# Substitutions in a nanobody against ribosomal protein bS6

The starting design is a 121-residue nanobody (VHH) that sits across a helix and a neighbouring strand of small ribosomal subunit protein bS6 from Alphaproteobacteria. Every structure here is a computed model, and every binding outcome is predicted rather than measured.

Target: MPLYEHVLIARQDLSNAQAESLVEHFGTVLSDNGGTLVDSEYWGVKTMAYKIKKNRKGHYAMMRTDAPAPAVQEMERLMRLHDDVMRVMTIKVDAHEDGPSVQMQKRDERRERR

Starting nanobody: QVQLQESGGGLVQPGGSLRLSCAASGFTFGTYAASWVRQAPGEGREWVSTIRWDTGRTYYADSVEGRFTIARDNVKNTLYLLMDSLKSDDTAVYYCARLFRLPGGSFRTYWGQGTQVTVSS

The predicted pose of the binder on its target:
Amino acid sequence: MPLYEHVLIARQDLSNAQAESLVEHFGTVLSDNGGTLVDSEYWGVKTMAYKIKKNRKGHYAMMRTDAPAPAVQEMERLMRLHDDVMRVMTIKVDAHEDGPSVQMQKRDERRERR
Amino acid sequence: QVQLQESGGGLVQPGGSLRLSCAASGFTFGTYAASWVRQAPGEGREWVSTIRWDTGRTYYADSVEGRFTIARDNVKNTLYLLMDSLKSDDTAVYYCARLFRLPGGSFRTYWGQGTQVTVSS
């Protein structure tokens, strides 16, 4: 089955727990449609390159998936309809990397003051 | 470490029945969704069925709907697949897959080693 990576950006006024729950929800939507959420990462609140609906920041999360295209399309459709989801970016990949992403390392650095 | 172990596979005649089990050990979080996925020799993986662990809601691939039943037992922490009216094209290795929440807001799917189902006269 094809492999994908997704970045989901959620409204900044959510709590961290609310943003993490979105990943849970969409991972189960994928599973309901015959896909697999291989793993995910919560990257925290990050500044966006431009405003979306008066928001300058958003909760960023990444999902690694192994799913048929129709399952991904349904998950993305529901993401785009969700009031708390501002943006979804999806790429098809040849393989998933093991272990934490570079963005996970940057999240840990951001916990410290700049 | 989370470990999943499938059992219950075997050789059956067309029209026969089997019950597959998938026991989980070593996990520290609850399952959010659990699935059966099968792979025939020389083919890619094919999704079979999913159950939402909290609600019990079930989903099936068209190729098995009406013949297979997915179920779970919260007390035994075990996933089942009841297979009826088996056909030769159901021959495959059957894997369980279970989606777990990890610390720090991450999620991960764990896989068993598989159990062989062979439908042949």

Numbering is sequential along each chain and follows no antibody scheme. Residues belong to the nanobody unless labelled as the target's.

CDR3 runs along the strand, with Phe107 and Thr109 pairing backbone to backbone with target Ser40 and Val38. CDR1 and CDR2 face the helix, while framework Trp47 and Trp111 rest on target Gly34 and Thr36. Arg45, Arg52, Arg101 and Arg108 form salt bridges with target Asp66, Asp32, Glu24 and Asp39, respectively.

Each mutant is built from and compared with the template, meaning the best design so far.

## Alanine at 104, leucine at 108

Alanine replaces Gly104, which grazes target Glu20, Tyr42 and Arg107, and leucine replaces Arg108, the partner of target Asp39. The modelled interface deteriorates sharply, and no reliable pose emerges. Losing the salt bridge is a plausible cause, though alanine could also restrict the CDR3 backbone.

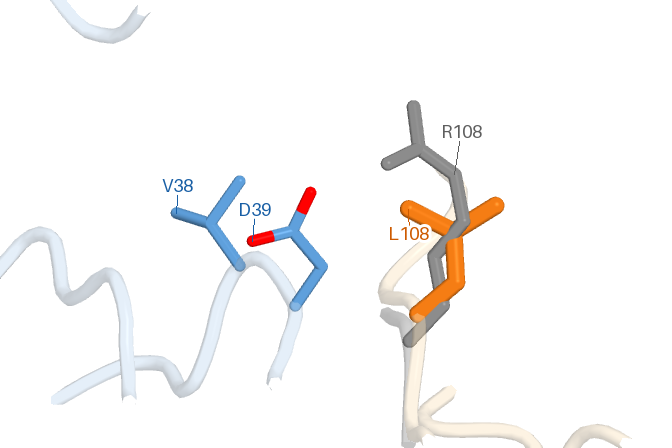
Leucine in place of Arg108 near target Val38 and Asp39, with the old side chain gray, the new one orange and target residues blue. These views use one predicted model apiece and draw its polar contacts as dashes; a bond that most other predictions lack is treated as absent in the text.

## Histidine at 105, lysine at 107

This mutant has histidine in place of Gly105, which brushes target Glu20, Ser40 and Tyr42, and lysine in place of Phe107, which rests against target Val23 and Glu24. The pair is predicted to weaken binding greatly. The nanobody cannot be placed with confidence, perhaps because added bulk or charge disturbs the strand pairing.

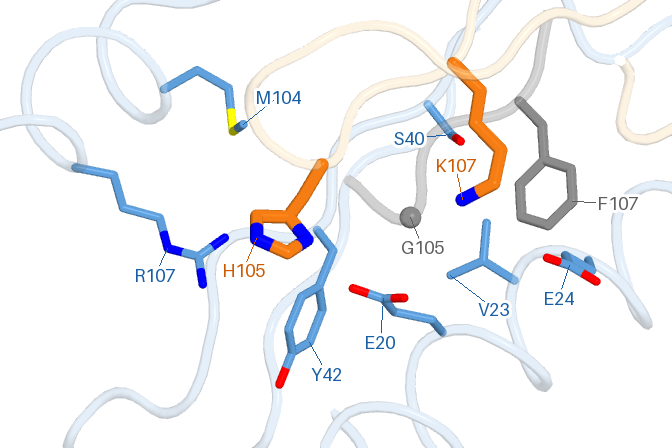
Histidine at 105 and lysine at 107, with target Glu20, Val23, Glu24, Ser40 and Tyr42.

## Asparagine at 32, lysine at 99

CDR1's Tyr32, against target Glu24, becomes asparagine, and CDR3's Leu99, against target Leu37, becomes lysine. Predicted binding is much weaker, with no dependable pose. A charge in a leucine-to-leucine contact is probably costly, and the missing aromatic ring may matter too.

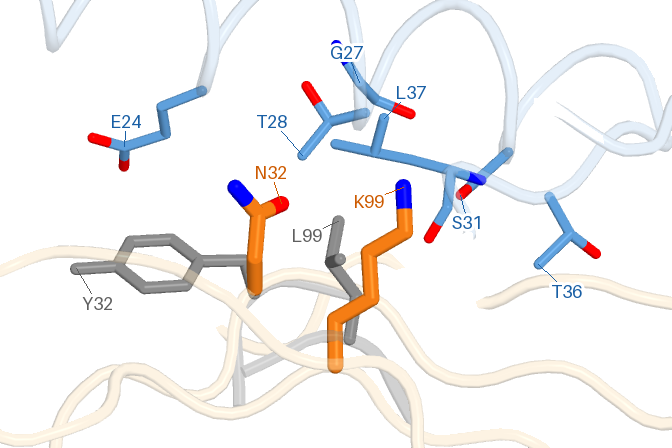
Asparagine at 32 and lysine at 99, overlaid on the template's pose near target Glu24 and Leu37.

## Methionine at 59, lysine at 105

Methionine takes the place of CDR2's Tyr59, which hydrogen-bonds to target Asp32, and lysine that of the lightly engaged Gly105. The modelled interface deteriorates. Lys105 reaches target Asn16, Glu20 and Tyr42, but Met59 touches target Asp32 without a hydrogen bond, and Arg52 loses its packing there. The CDR2 losses may outweigh the new contacts.

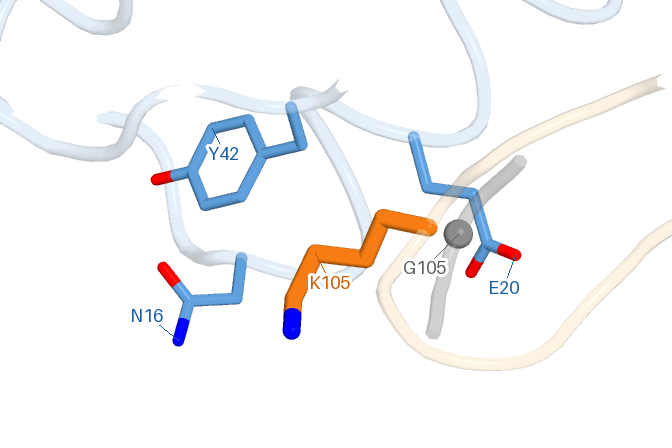
Lysine in place of Gly105, with target Asn16, Glu20 and Tyr42.

## Asparagine at 109

The only substitution is asparagine in place of Thr109, which touches target Thr36 and hydrogen-bonds to the backbone of target Leu37 and Val38. It is predicted to weaken binding, and the pose becomes uncertain. Threonine's branched shape favors extended strands, and its hydroxyl probably offers a bonding geometry that asparagine cannot copy.

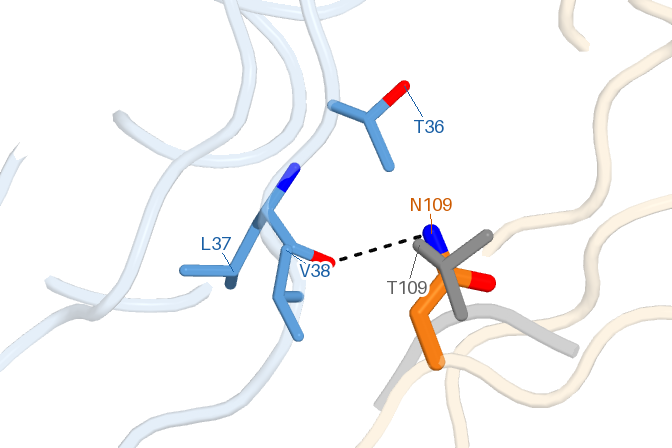
Asparagine in place of Thr109, with target Thr36, Leu37 and Val38.

## Glycine at 106

Glycine replaces CDR3's Ser106, whose side chain hydrogen-bonds to the backbone of target Ser40. The modelled interface improves, and this mutant becomes the template. The backbone of Gly106 bonds to target Glu20 instead, suggesting that the loop can resettle and that the serine hydroxyl is dispensable.

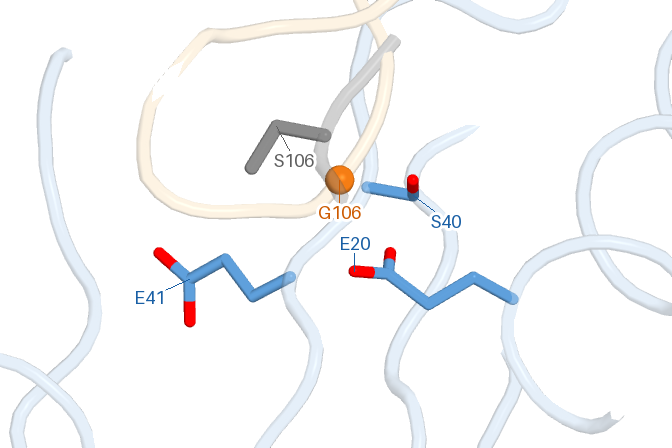
Glycine in place of Ser106, with target Glu20, Ser40 and Glu41.

## Asparagine at 59, tyrosine at 106

Tyr59, bonded to target Asp32, becomes asparagine, while Gly106, bonded to target Glu20, becomes tyrosine. Together they are predicted to weaken binding markedly. Tyr106 lies against target Glu41, but Asn59 hardly reaches target Asp32, and Thr50 loses its hydrogen bond to the backbone of target Ser31. The shorter residue at 59 may loosen CDR2, although tyrosine could share the blame.

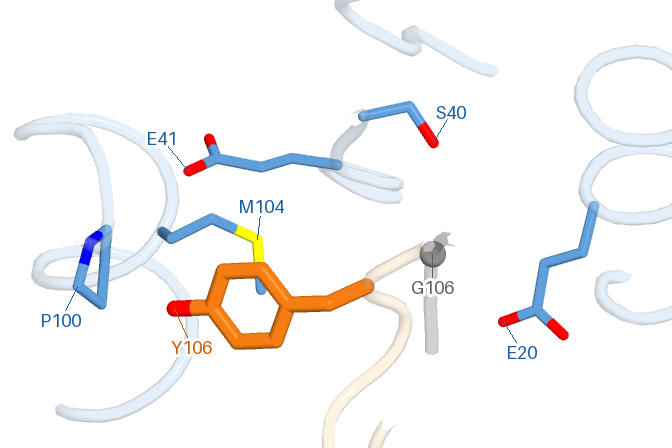
Tyrosine in place of Gly106, with target Glu20, Ser40, Glu41 and Met104.

## Lysine at 52, glutamate at 108

Lysine stands in for Arg52, which touches target Thr28 and pairs with target Asp32, and glutamate for Arg108, which pairs with target Asp39. The modelled interface deteriorates severely, leaving no trustworthy pose. Lysine preserves its position's charge, so repulsion between Glu108 and target Asp39 is the likelier cause.

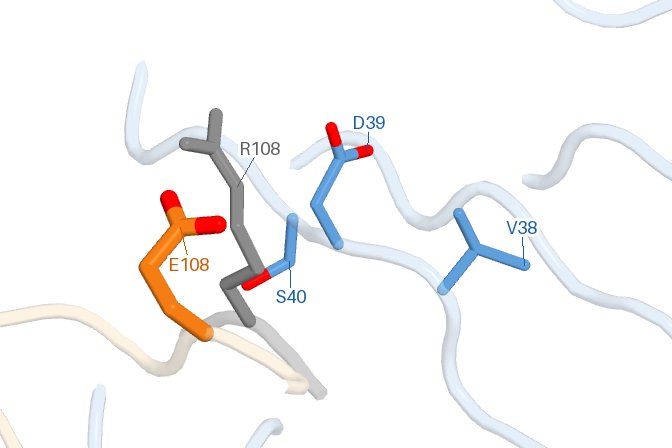
Glutamate in place of Arg108, overlaid on the template's pose near target Val38, Asp39 and Ser40.

## Threonine at 33, asparagine at 109

Here threonine replaces CDR1's Ala33, which contacts target Thr28, and asparagine replaces the strand-pairing Thr109. Predicted binding falls steeply, and the placement is unreliable. Asn109 is already unfavorable alone, so it probably contributes.

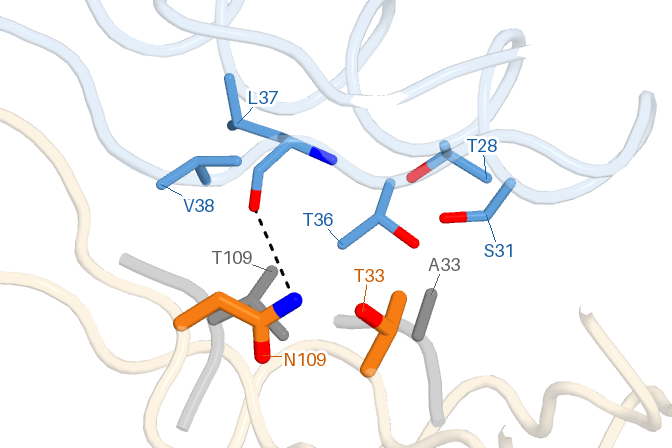
Threonine at 33 and asparagine at 109, with target Thr28, Ser31 and Thr36 to Val38.

## Asparagine at 59, isoleucine at 109

This mutant carries asparagine in place of Tyr59, beside target Asp32, and isoleucine in place of Thr109, on the target strand. The modelled interface deteriorates greatly, with no convincing pose. Isoleucine keeps threonine's branching but lacks its hydroxyl, which hints that shape is insufficient, though Asn59 confounds the comparison.

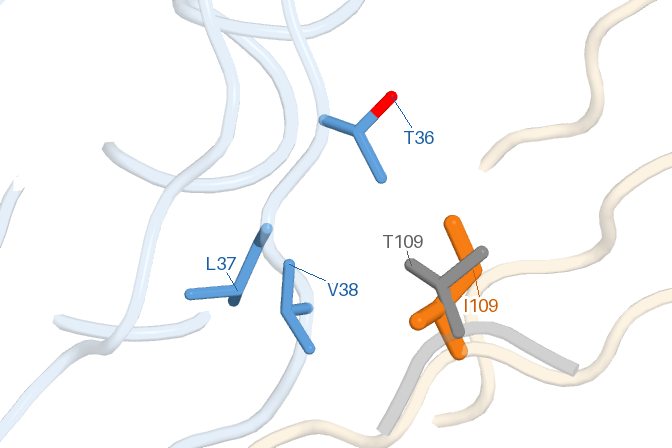
Isoleucine in place of Thr109, overlaid on the template's pose near target Thr36, Leu37 and Val38.

## Histidine at 52, asparagine at 107

Histidine replaces Arg52, salt-bridged to target Asp32, and asparagine replaces Phe107, now against target Glu20, Val23 and Glu24. The pair is predicted to strengthen binding, and both substitutions enter the template.

His52 still touches target Thr28 and hydrogen-bonds to target Asp32. Asn107 gives up the ring's packing but keeps the backbone bonds to target Ser40 and adds one from its side chain. Elsewhere, Tyr32 meets target Thr28, and Arg101 regains its salt bridge with target Glu24. Well-placed polar contacts seem to compensate for the smaller side chains.

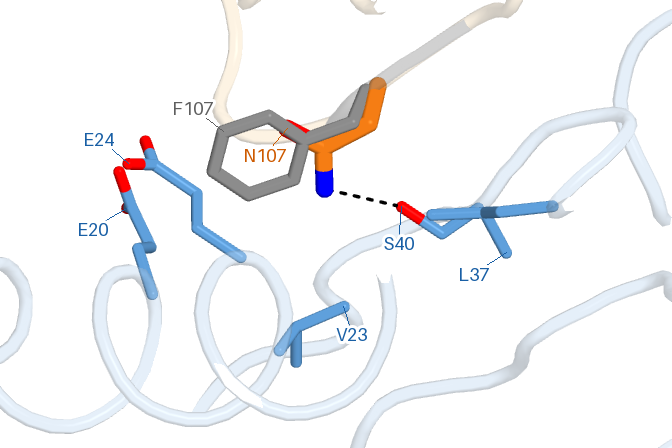
Asparagine in place of Phe107, with target Glu20, Val23, Glu24 and Ser40.

## Threonine at 33, lysine at 106

Ala33, now only skimming target Thr28, becomes threonine, and Gly106, now skimming target Ser40 and Glu41, becomes lysine. The modelled interface improves, and the template takes both.

Thr33 fits against target Thr28 and Ser31, Lys106 reaches target Met104, and Gly105 pairs with the backbone of target Tyr42. These gains apparently outweigh the loss of Tyr32's contact with target Thr28 and of a backbone bond from Asn107 to target Ser40. Neither substitution can be credited alone.

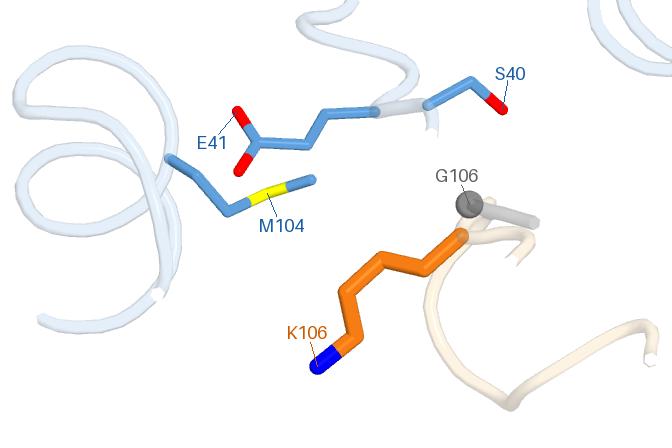
Lysine in place of Gly106, with target Ser40, Glu41 and Met104.

## Tyrosine at 99, asparagine at 108

Tyrosine goes in place of Leu99, next to target Leu37, and asparagine in place of Arg108, which lies against target Asp39. Binding is predicted to weaken drastically, and no pose is well supported. The ring may crowd a site suited to leucine, while asparagine removes positive charge from an acidic neighbourhood.

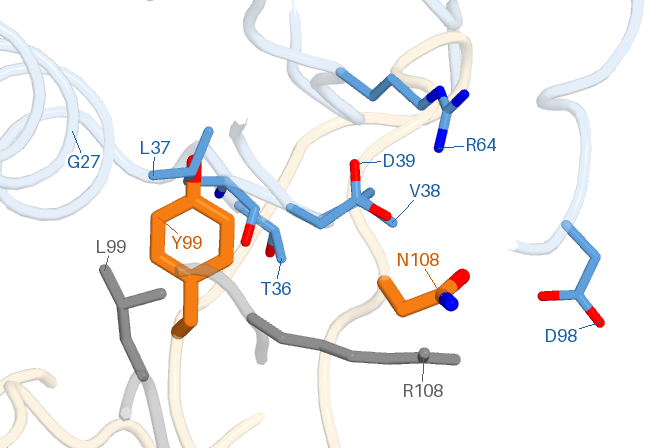
Tyrosine at 99 and asparagine at 108, overlaid on the template's pose near target Gly27, Leu37, Asp39 and Asp98.

## Arginine at 52, asparagine at 109

His52, which contacts target Thr28 and Asp32, reverts to arginine, and Thr109, bonded to target Leu37 and Val38, becomes asparagine. The modelled interface deteriorates badly, and the pose is unresolved. Earlier templates accommodate Arg52, so suspicion falls mainly on Asn109.

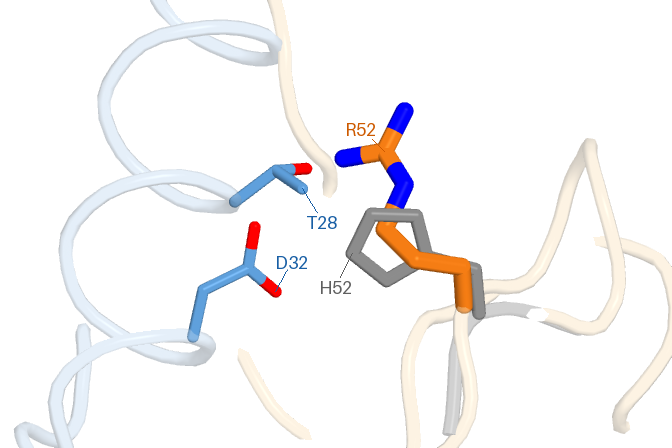
Arginine in place of His52, overlaid on the template's pose near target Thr28 and Asp32.

## Phenylalanine at 107, asparagine at 109

Phenylalanine returns in place of Asn107, bonded to target Ser40, alongside asparagine in place of Thr109, bonded to target Leu37 and Val38. A large loss of binding is predicted, without a credible pose. Changing both hydrogen-bonding side chains may unfasten CDR3 from the strand.

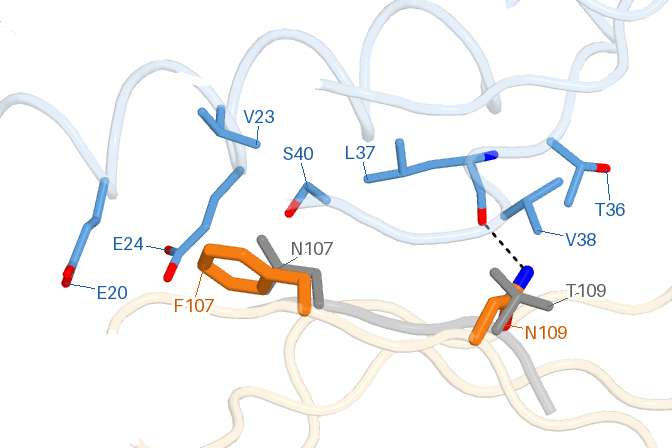
Phenylalanine at 107 and asparagine at 109, with target Val23, Glu24, Leu37, Val38 and Ser40.

## Glutamate at 52, tyrosine at 100

Glutamate replaces His52, which hydrogen-bonds to target Asp32, and tyrosine replaces CDR3's Phe100, which has no lasting contact with the target. The modelled interface improves, making this mutant the template.

Glu52 touches target Thr28 and Asp32, bringing like charges together, and Tyr100 remains unengaged. Thr50 gains contact with target Asp32, and Leu99 with target Gly27. A small shift in seating may help, but the substituted residues' own contacts do not explain the gain.

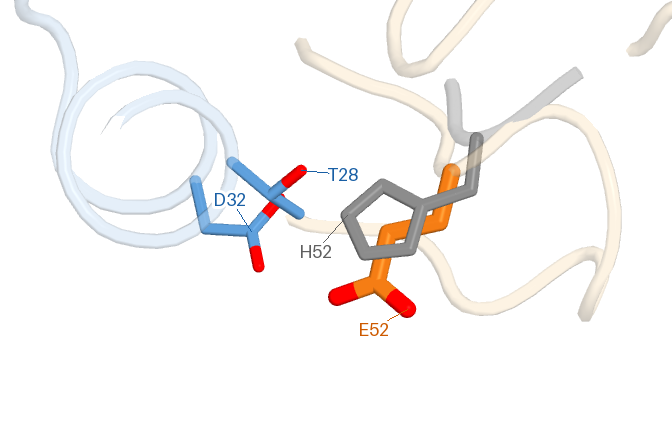
Glutamate in place of His52, with target Thr28 and Asp32.

## Aspartate at 107

Aspartate replaces Asn107, which holds target Ser40 through both backbone and side chain. This alone is predicted to weaken binding greatly, and the model finds no secure placement. Aspartate has nearly the same shape, so the likely causes are the lost amide donor and a negative charge near target Glu20 and Glu24.

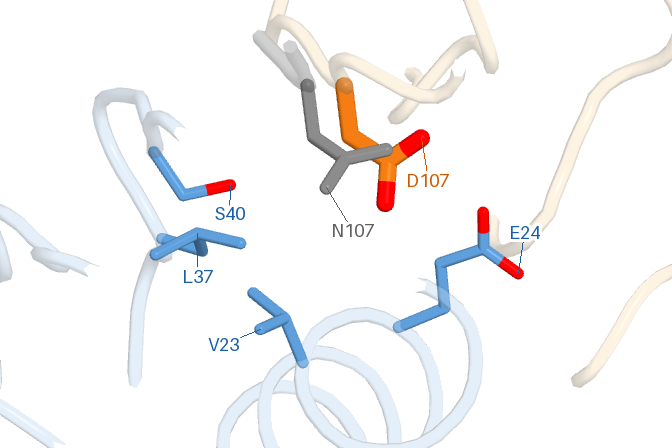
Aspartate in place of Asn107, overlaid on the template's pose near target Val23, Glu24, Leu37 and Ser40.

## Thr33, Glu52, Tyr100, Lys106 and Asn107 together

The best design overall carries these five substitutions. Its interface is modelled with confidence, and it is predicted to bind far more strongly than the starting design.

Final nanobody: QVQLQESGGGLVQPGGSLRLSCAASGFTFGTYTASWVRQAPGEGREWVSTIEWDTGRTYYADSVEGRFTIARDNVKNTLYLLMDSLKSDDTAVYYCARLYRLPGGKNRTYWGQGTQVTVSS

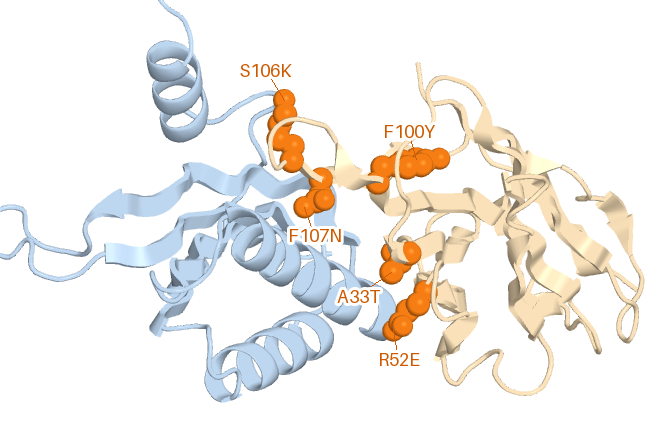
The whole final complex, with the target pale blue, the nanobody pale orange and side chains that differ from the start as orange spheres.

## What this target wants from a binder

The predictions favor a CDR3 that pairs with the target backbone, through Gly105, Asn107 and Thr109 opposite target Tyr42, Ser40 and Val38. Single substitutions support threonine over asparagine at 109 and a neutral amide over an acid at 107. Position 106 is more permissive, with glycine and lysine both appearing in improved mutants.

Paired substitutions suggest keeping an aliphatic Leu99 against target Gly27 and Leu37, and a positive Arg108, which ends up bridging target Asp39 and Asp98. On the helix, the favored model has Tyr32 and Arg101 at target Glu24, the small hydroxyl-bearing Thr33 and Thr50 at target Ser31, and Tyr59 reaching target Asp32. Position 52 accepts arginine, histidine or glutamate, so packing there may matter more than charge. Trp47 and Trp111 supply framework contacts but remain untested.

The predictions most clearly discourage Asp107 and Asn109. On the less direct evidence of pairs, they also argue against charge or a large ring at 99, removing the positive charge at 108, and replacing Tyr59 or the glycines at 104 and 105.